The binder covers a patch of a DUF427 domain-containing protein where a polar strand runs beside a cluster of aromatic side chains, with charged residues around the rim.

Target sequence: MAIAKWNGVVLAESESVKEIEGNLYFPPESVNKEYLRESDTRSTCPWKGLAHYFDIVVNGEDNNDAAWSYPEPKEAAKEITGHFAFWKGVEVIP

Starting binder, a 79-residue minibinder: SEEELAREYREHLAELEYNLRKQRRDGDSVEILEEMGRRLFRDFIVYFAFPMNIEMSEEDLERLVDALAYHFVTEVILQ

Here is the predicted structure of the unmutated complex.
């Protein structure tokens, strides 16, 4: 059971996370999207594709670009389609 | 082509610089900037090393990524 927590709340909890390049990717249905706000930040991975970033907003505090997801990944990364990964001080417990 | 690779190189580098400068403007610590830098430079190196038939051990890749991220953050972003 993996858990992602920040600023007193659970952002995601799942038994079905994928680990790729040291990051845990949470299934889209396991993520509490009420705490996420879309960002204009993008990054490109040569084999995963275009990442979309999200700010985490909890109790009036923002953690900008602290989550990312690949909504339309390249074939090699199709298993994490729509999954979310977290960084920037989000506590990720495997 | 060489021209296409050069264009893609500049575009990826510009994306990487933009992302790191945004993190700096958002008030993120040096440690956070370096962490994002390592992630982005790993993708950057892999993107261009493969078409050039450059083989690199995982250990050598991580050392190069660490060095590039450190230097770029300290000498380009924070300056």
């Amino acid at each position: 059971m993996a858990i992602a927590k920040w600023n007193g709340v659970v952002l995601a909890e799942s038994e079905s996370v994928k680990e790729i390049e040291g990051n845990l990717y949470f299934p889209p249905e396991s993520v509490n999207k009420e705490y996420l706000r879309e960002s204009d930040t993008r990054s490109t991975c040569p084999w995963k594709g275009l990442a979309h970033y999200f700010d985490i907003v909890v109790n009036g505090e923002d953690n900008n670009d602290a989550a990312w997801s690949y909504p339309e990944p390249k074939e090699a990364a199709k298993e994490i389609t729509g999954h979310f990964a977290f960084w920037k001080g989000v506590e990720v417990i495997p | 082509s060489e021209e296409e690779l050069a264009r893609e190189y500049r575009e990826h580098l510009a994306e990487l610089e933009y992302n790191l400068r945004k993190q700096r403007r958002d008030g993120d610590s040096v440690e956070i900037l370096e962490e994002m830098g390592r992630r982005l430079f790993r993708d950057f190196i892999v993107y261009f090393a493969f078409p050039m038939n450059i083989e690199m051990s995982e250990e050598d890749l991580e050392r190069l990524v660490d060095a590039l991220a450190y230097h770029f953050v300290t000498e380009v972003i924070l300056q």

The binder's first helix lies along the target's Thr41 to Thr44 and reaches Asp65. Its second crosses the target's Trp87, Tyr53, Trp68 and Pro46. Nothing here is measured in a lab: structures and outcomes alike are computed. Each mutant carries swaps in the binder and is compared with the incumbent, the best design so far.

## Mutant 1

Problem: What does Lys22Tyr/Gln23Tyr do to the first helix?

Solution: It is predicted to be harmful. Lys22 hydrogen-bonds to the target's Thr41 and pairs with its Asp65, while Gln23 bonds to its Asp65 and Lys88. Two tyrosines add bulk and remove a positive charge, probably a poor trade on this polar rim. The mutant has no reliable pose.

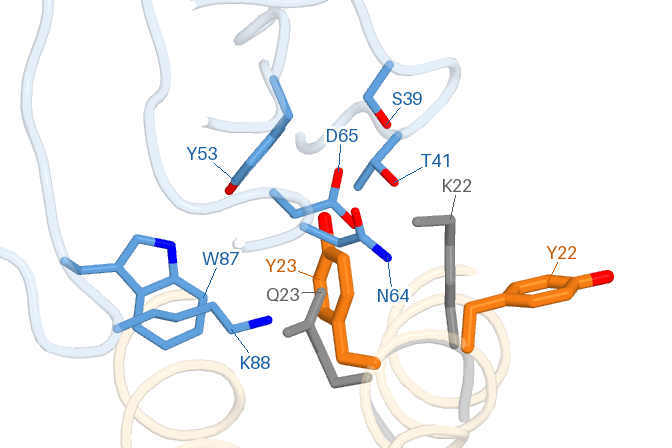
Lys22Tyr/Gln23Tyr overlaid on the earlier pose, with old side chains gray, new ones orange, and target residues including Thr41, Asp65 and Lys88 blue. These views use one predicted model apiece and draw its polar contacts as dashes; the description keeps to bonds found in a majority of the models.

## Mutant 2

Problem: How does Glu15Ser/Asp43Trp fare?

Solution: Computed binding goes down, and the pose becomes uncertain. Glu15 hydrogen-bonds to the target's Thr44, including its backbone, which serine may be too short to reach. Tryptophan removes a like-charge pairing with the target's Glu21 but could crowd its Cys45.

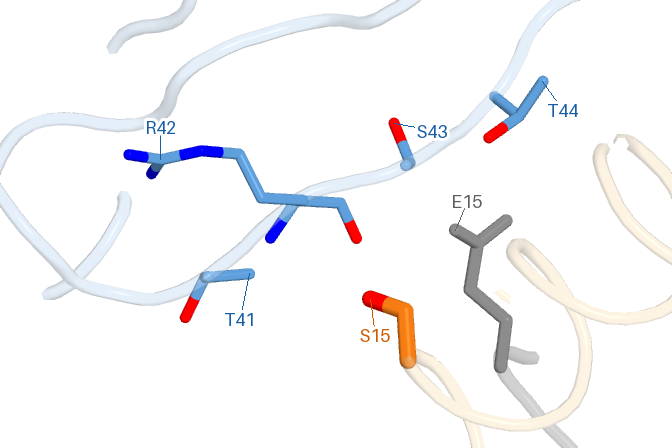
Glu15Ser overlaid on the earlier pose, beside target residues Thr41 to Thr44.

## Mutant 3

Problem: Can the second helix take Glu35Gln/Arg39Lys/Tyr47Ile?

Solution: The trio is predicted to be harmful. Glu35 rests on the target's Trp87, Arg39 on its Trp68 with a hydrogen bond to Tyr53, and Tyr47 on its Pro46. Lysine and isoleucine lack the flat faces that suit such rings, but without a dependable pose the cause stays open.

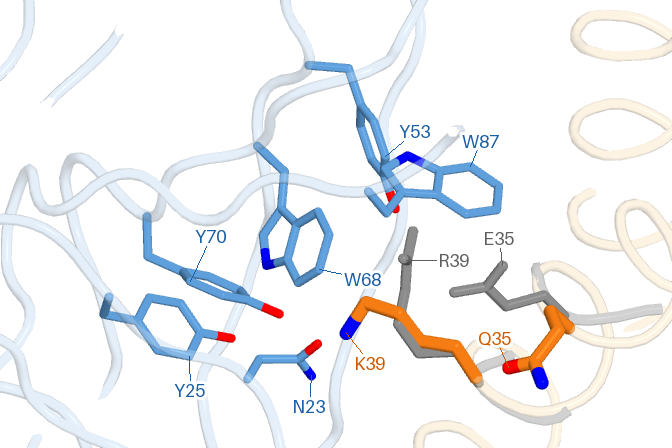
Glu35Gln and Arg39Lys overlaid on the earlier pose, near the target's Tyr53, Trp68 and Trp87.

## Mutant 4

Problem: What comes of Gly37Ala/Phe50Met in the second helix?

Solution: Computed binding rises sharply, and this becomes the incumbent. Neither position holds a steady target contact before or after. Elsewhere, Tyr47 gains packing on the target's Trp47, while His12 loses its packing on the target's Thr44 and Gln23 its hydrogen bonds. Alanine favors helices more than glycine does, so a steadier helix is plausible, though the contacts don't explain the gain.

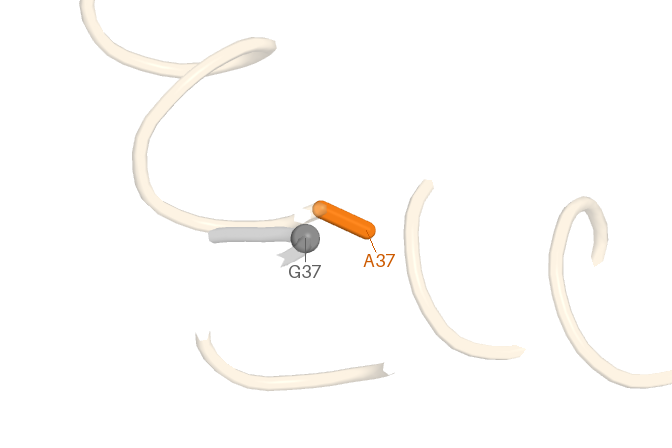
Gly37Ala, with no target residue close enough to draw.

## Mutant 5

Problem: And Asp28Phe/Phe48Met?

Solution: This pair is predicted to be very harmful, leaving no trustworthy pose. Asp28, in a binder loop, forms a salt bridge with the target's Lys88 that phenylalanine cannot make. Phe48 also gives up the ring it sets against the target's Pro46. Either loss could matter.

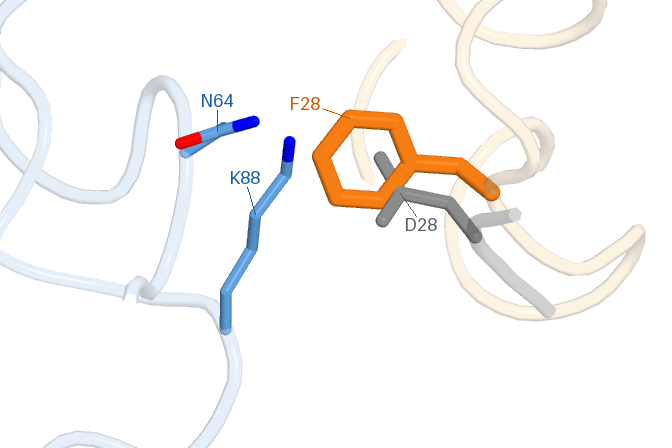
Asp28Phe near the target's Asn64 and Lys88.

## Mutant 6

Problem: Does Asp26Glu/Ile32Val make a difference?

Solution: It is predicted to be harmless but no improvement, so the incumbent stays. Position 26 remains a negative charge near the target's Asp65, and the smaller valine still packs against the target's Trp87 and Lys88.

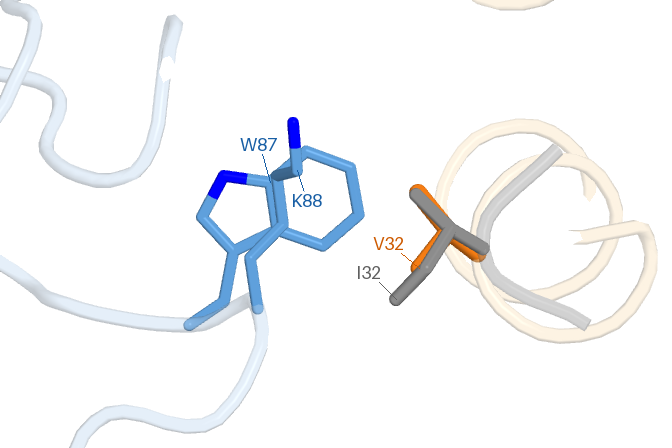
Ile32Val beside the target's Trp87 and Lys88.

## Mutant 7

Problem: What happens with Lys22Phe/Ile32Tyr?

Solution: Computed binding falls steeply, and the binder cannot be placed with confidence. In the incumbent, Lys22 hydrogen-bonds to the target's Ser39 and Thr41 and pairs with its Asp40 and Asp65. Phenylalanine can do none of this, and tyrosine may be too large for Ile32's spot against the target's Trp87.

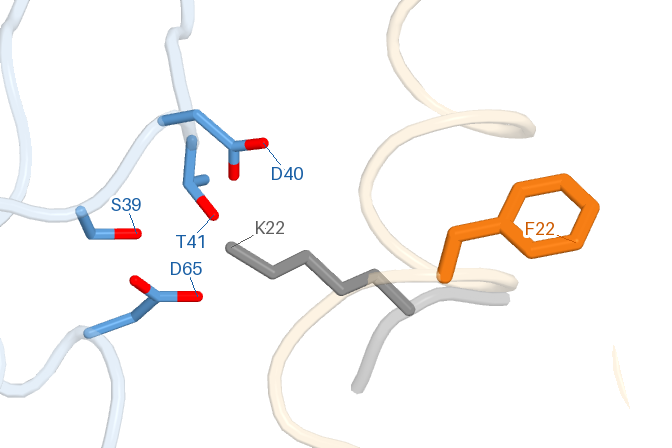
Lys22Phe overlaid on the earlier pose, among the target's Ser39, Asp40, Thr41 and Asp65.

## Mutant 8

Problem: What is the effect of Asp26Glu/Arg39Asp?

Solution: The predicted harm is large, and no clear pose emerges. Asp26Glu was tolerated in mutant 6, so suspicion falls on Arg39Asp. Arginine's long, positive side chain suits the face of the target's Trp68, whereas aspartate is short and negative.

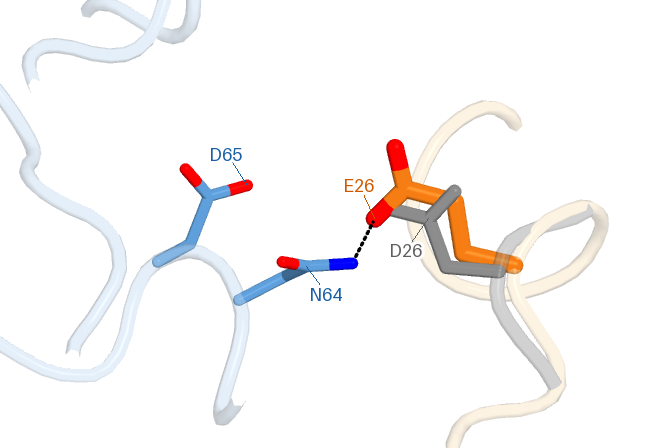
Asp26Glu near the target's Asn64 and Asp65.

## Mutant 9

Problem: How does the first helix respond to Glu15Lys/Lys22His?

Solution: Computed binding drops a long way, with the pose left unresolved. Lysine cannot accept hydrogen bonds as Glu15 can at the target's Thr44. Histidine, shorter and mostly neutral, is probably a poor substitute for Lys22 beside the target's Asp40 and Asp65.

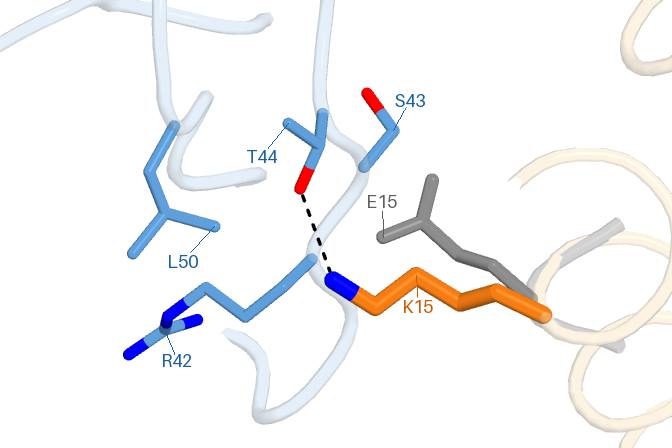
Glu15Lys by the target's Arg42, Ser43 and Thr44.

## Mutant 10

Problem: What about Glu15Arg/Leu40Ile?

Solution: It is predicted to be strongly harmful, again without a credible pose. Arginine puts a hydrogen-bond donor in place of the acceptor facing the target's Thr44. Isoleucine, branched close to the backbone, may also fit less well than Leu40 against the target's Ser43.

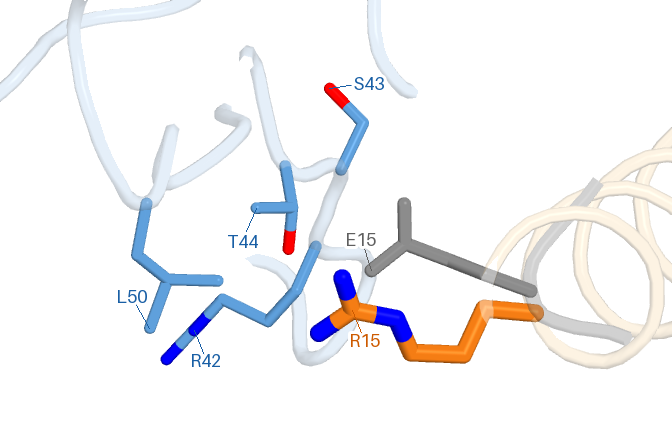
Glu15Arg overlaid on the earlier pose, by the target's Arg42, Ser43 and Thr44.

## Mutant 11

Problem: Where does Met36Ile/Leu40Met/Phe48Ile lead?

Solution: Computed binding goes far down, and the placement is unreliable. Met36 lies against the target's Tyr53 and Trp87, Leu40 against its Ser43, and Phe48 against its Pro46. All three stay hydrophobic, so shape is the likelier issue, perhaps that of the two stiff, branched isoleucines.

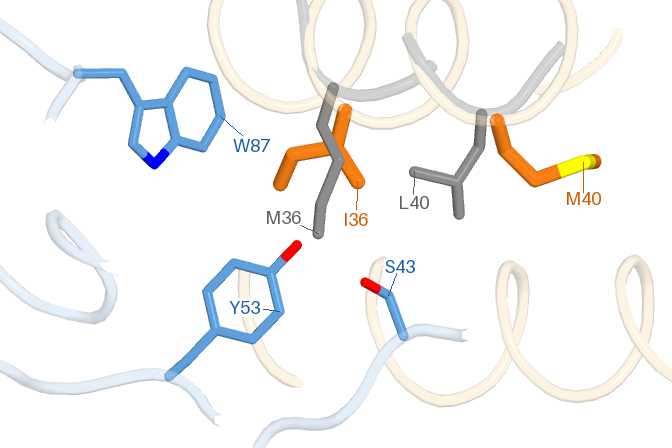
Met36Ile and Leu40Met with the target's Ser43, Tyr53 and Trp87.

## Mutant 12

Problem: How does Ile32Val/Met36Phe/Leu40Met compare?

Solution: It is predicted to be helpful and takes over as incumbent. All three positions keep their partners, with Phe36 now offering a ring to the target's Tyr53 and Trp87. Binder Arg42 gains packing on the target's Glu21, Val46 gains the target's Trp47, and Asp26 no longer sits close to the target's like-charged Asp65. Aromatic packing is an appealing explanation, but no swap is tested alone.

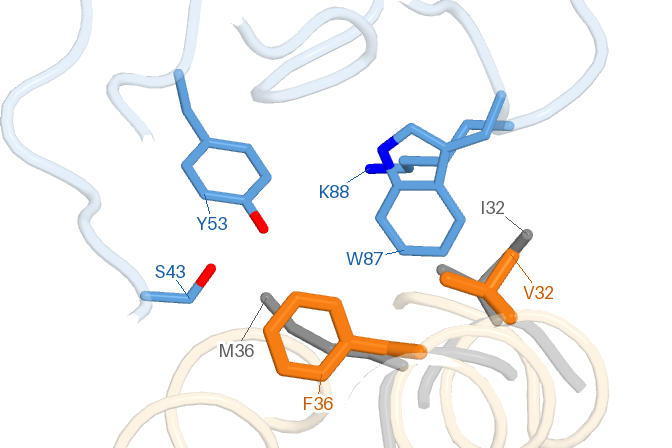
Ile32Val and Met36Phe with the target's Ser43, Tyr53, Trp87 and Lys88.

## Mutant 13

Problem: What follows from Glu15His/Phe36Gln?

Solution: Computed binding plunges. The binder adopts a different pose, in which His15 bonds to the target's Tyr53 and packs on its Trp68 and Trp87, far from Glu15's role at Thr44. Polar Gln36 holds no steady contact. Changing two anchors at once apparently undoes the original arrangement.

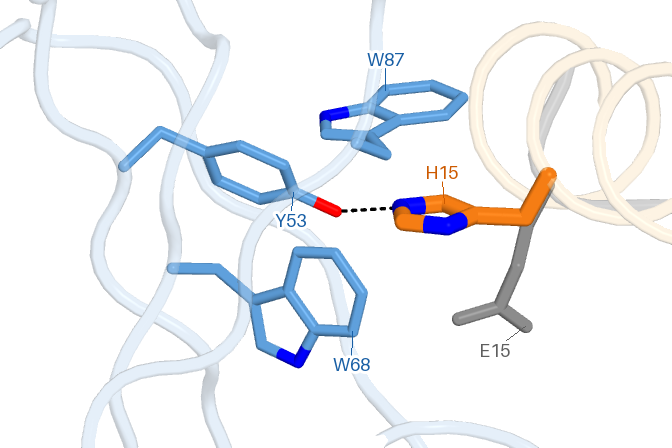
Glu15His near the target's Tyr53, Trp68 and Trp87, with the old binder overlaid on the new pose.

## Mutant 14

Problem: Is Arg39Ile/Asp43Ala a gain or a loss?

Solution: It is predicted to be very harmful. Ile39 packs on the target's Trp68 and Trp87 but loses arginine's hydrogen bond to Tyr53. Ala43 only grazes the target. It removes the repulsion from the target's Glu21, but also Asp43's salt bridge to the target's Lys48. The lost polar links seem to outweigh the relief.

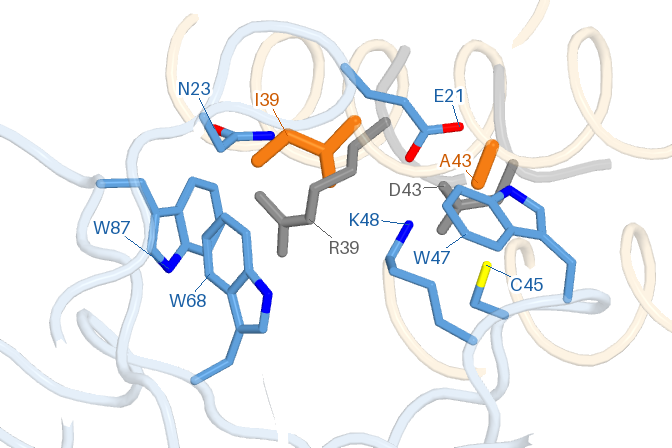
Arg39Ile/Asp43Ala among the target's Glu21, Cys45, Lys48, Trp68 and Trp87.

## Mutant 15

Problem: What does Arg42Lys/Tyr47Asn change?

Solution: Computed binding holds roughly level, and the incumbent stays. Lys42 still packs on the target's Glu21, and Asn47 on its Pro46 and Trp47, suggesting some latitude at both positions. Asp26 is again close to the target's Asp65.

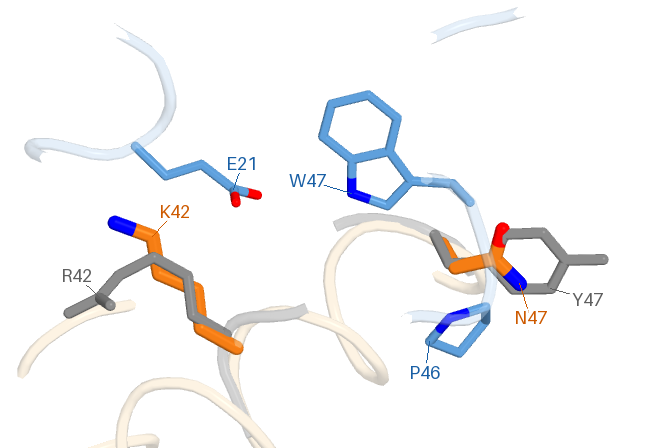
Arg42Lys/Tyr47Asn by the target's Glu21, Pro46 and Trp47.

## Mutant 16

Problem: How does Glu15Met/Glu35Met turn out?

Solution: Computed binding goes down heavily. Met15 still packs on the target's Ser43 and Thr44, and Met35 on its Trp87, but the hydrogen bonds to Thr44 vanish. Binder Arg42 and Val46 also lose their packing on the target's Glu21 and Trp47. Filling the space at 15 is probably not enough, though Glu35Met may contribute.

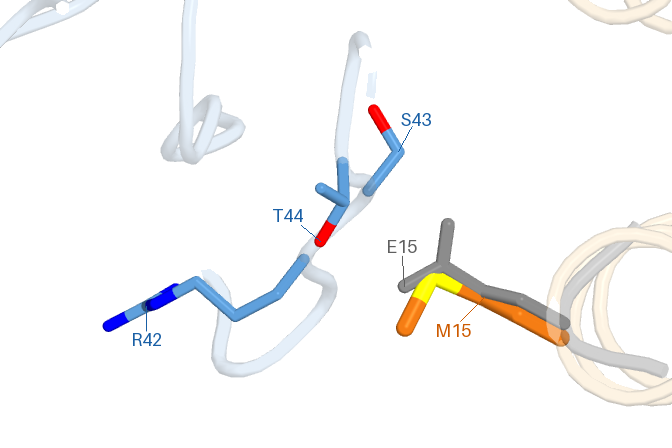
Glu15Met beside the target's Arg42, Ser43 and Thr44.

## Mutant 17

Problem: What do Pro51Val/Leu61Ile do in the second and third helices?

Solution: They are predicted to be helpful, giving a new incumbent. Neither position touches the target steadily, before or after, so contacts offer no explanation. Replacing proline restores a backbone hydrogen-bond donor, which might steady the second helix.

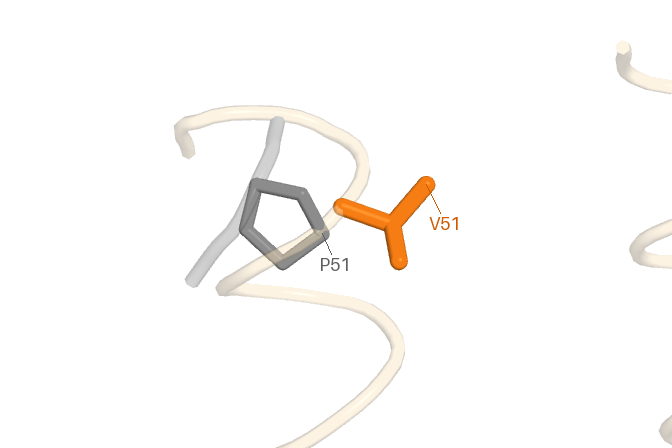
Pro51Val, with no target residue near enough to show.

## What the target wants

Mutant 17 is the best design overall, with a confidently modelled interface and predicted binding far above the start. It carries Gly37Ala/Phe50Met, Ile32Val/Met36Phe/Leu40Met and Pro51Val/Leu61Ile.

Final sequence: SEEELAREYREHLAELEYNLRKQRRDGDSVEVLEEFARRMFRDFIVYFAMVMNIEMSEEDIERLVDALAYHFVTEVILQ

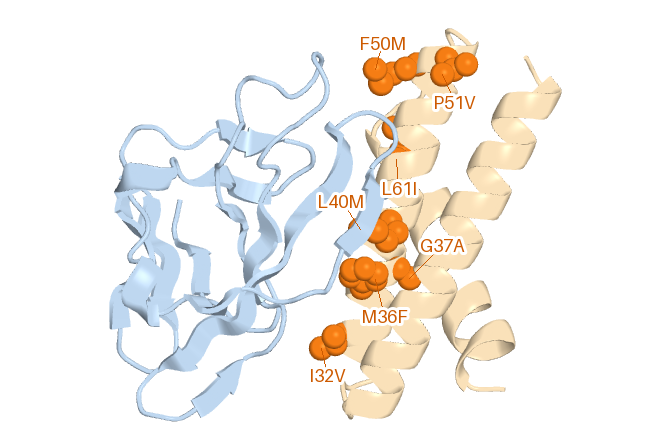
The final complex, with the target pale blue, the binder pale orange and side chains changed from the start as orange spheres.

The predictions favor a polar first helix, with Glu15 hydrogen-bonding to the target's Thr44, Asn19 to its Arg42 backbone, and Lys22 pairing with its Asp65. In the loop, they favor acidic Asp28 opposite the target's Lys88.

On the second helix, they favor a compact hydrophobe at 32 and phenylalanine at 36 against the target's Trp87, and methionine at 40 against its Ser43. Arg39 serves the target's Tyr53 and Trp68, and Asp43 its Lys48. Val46, Tyr47 and, in the final model, Met50 cover the target's Trp47. Positions 42 and 47 appear flexible, and helix-friendly swaps away from the contacts are worth trying.

Because swaps always come in groups, individual assignments remain inferences. Still, every mutant that replaces Glu15, Lys22 or Arg39 lowers computed binding, and the predictions generally argue against trading polar partners for bulky or greasy side chains.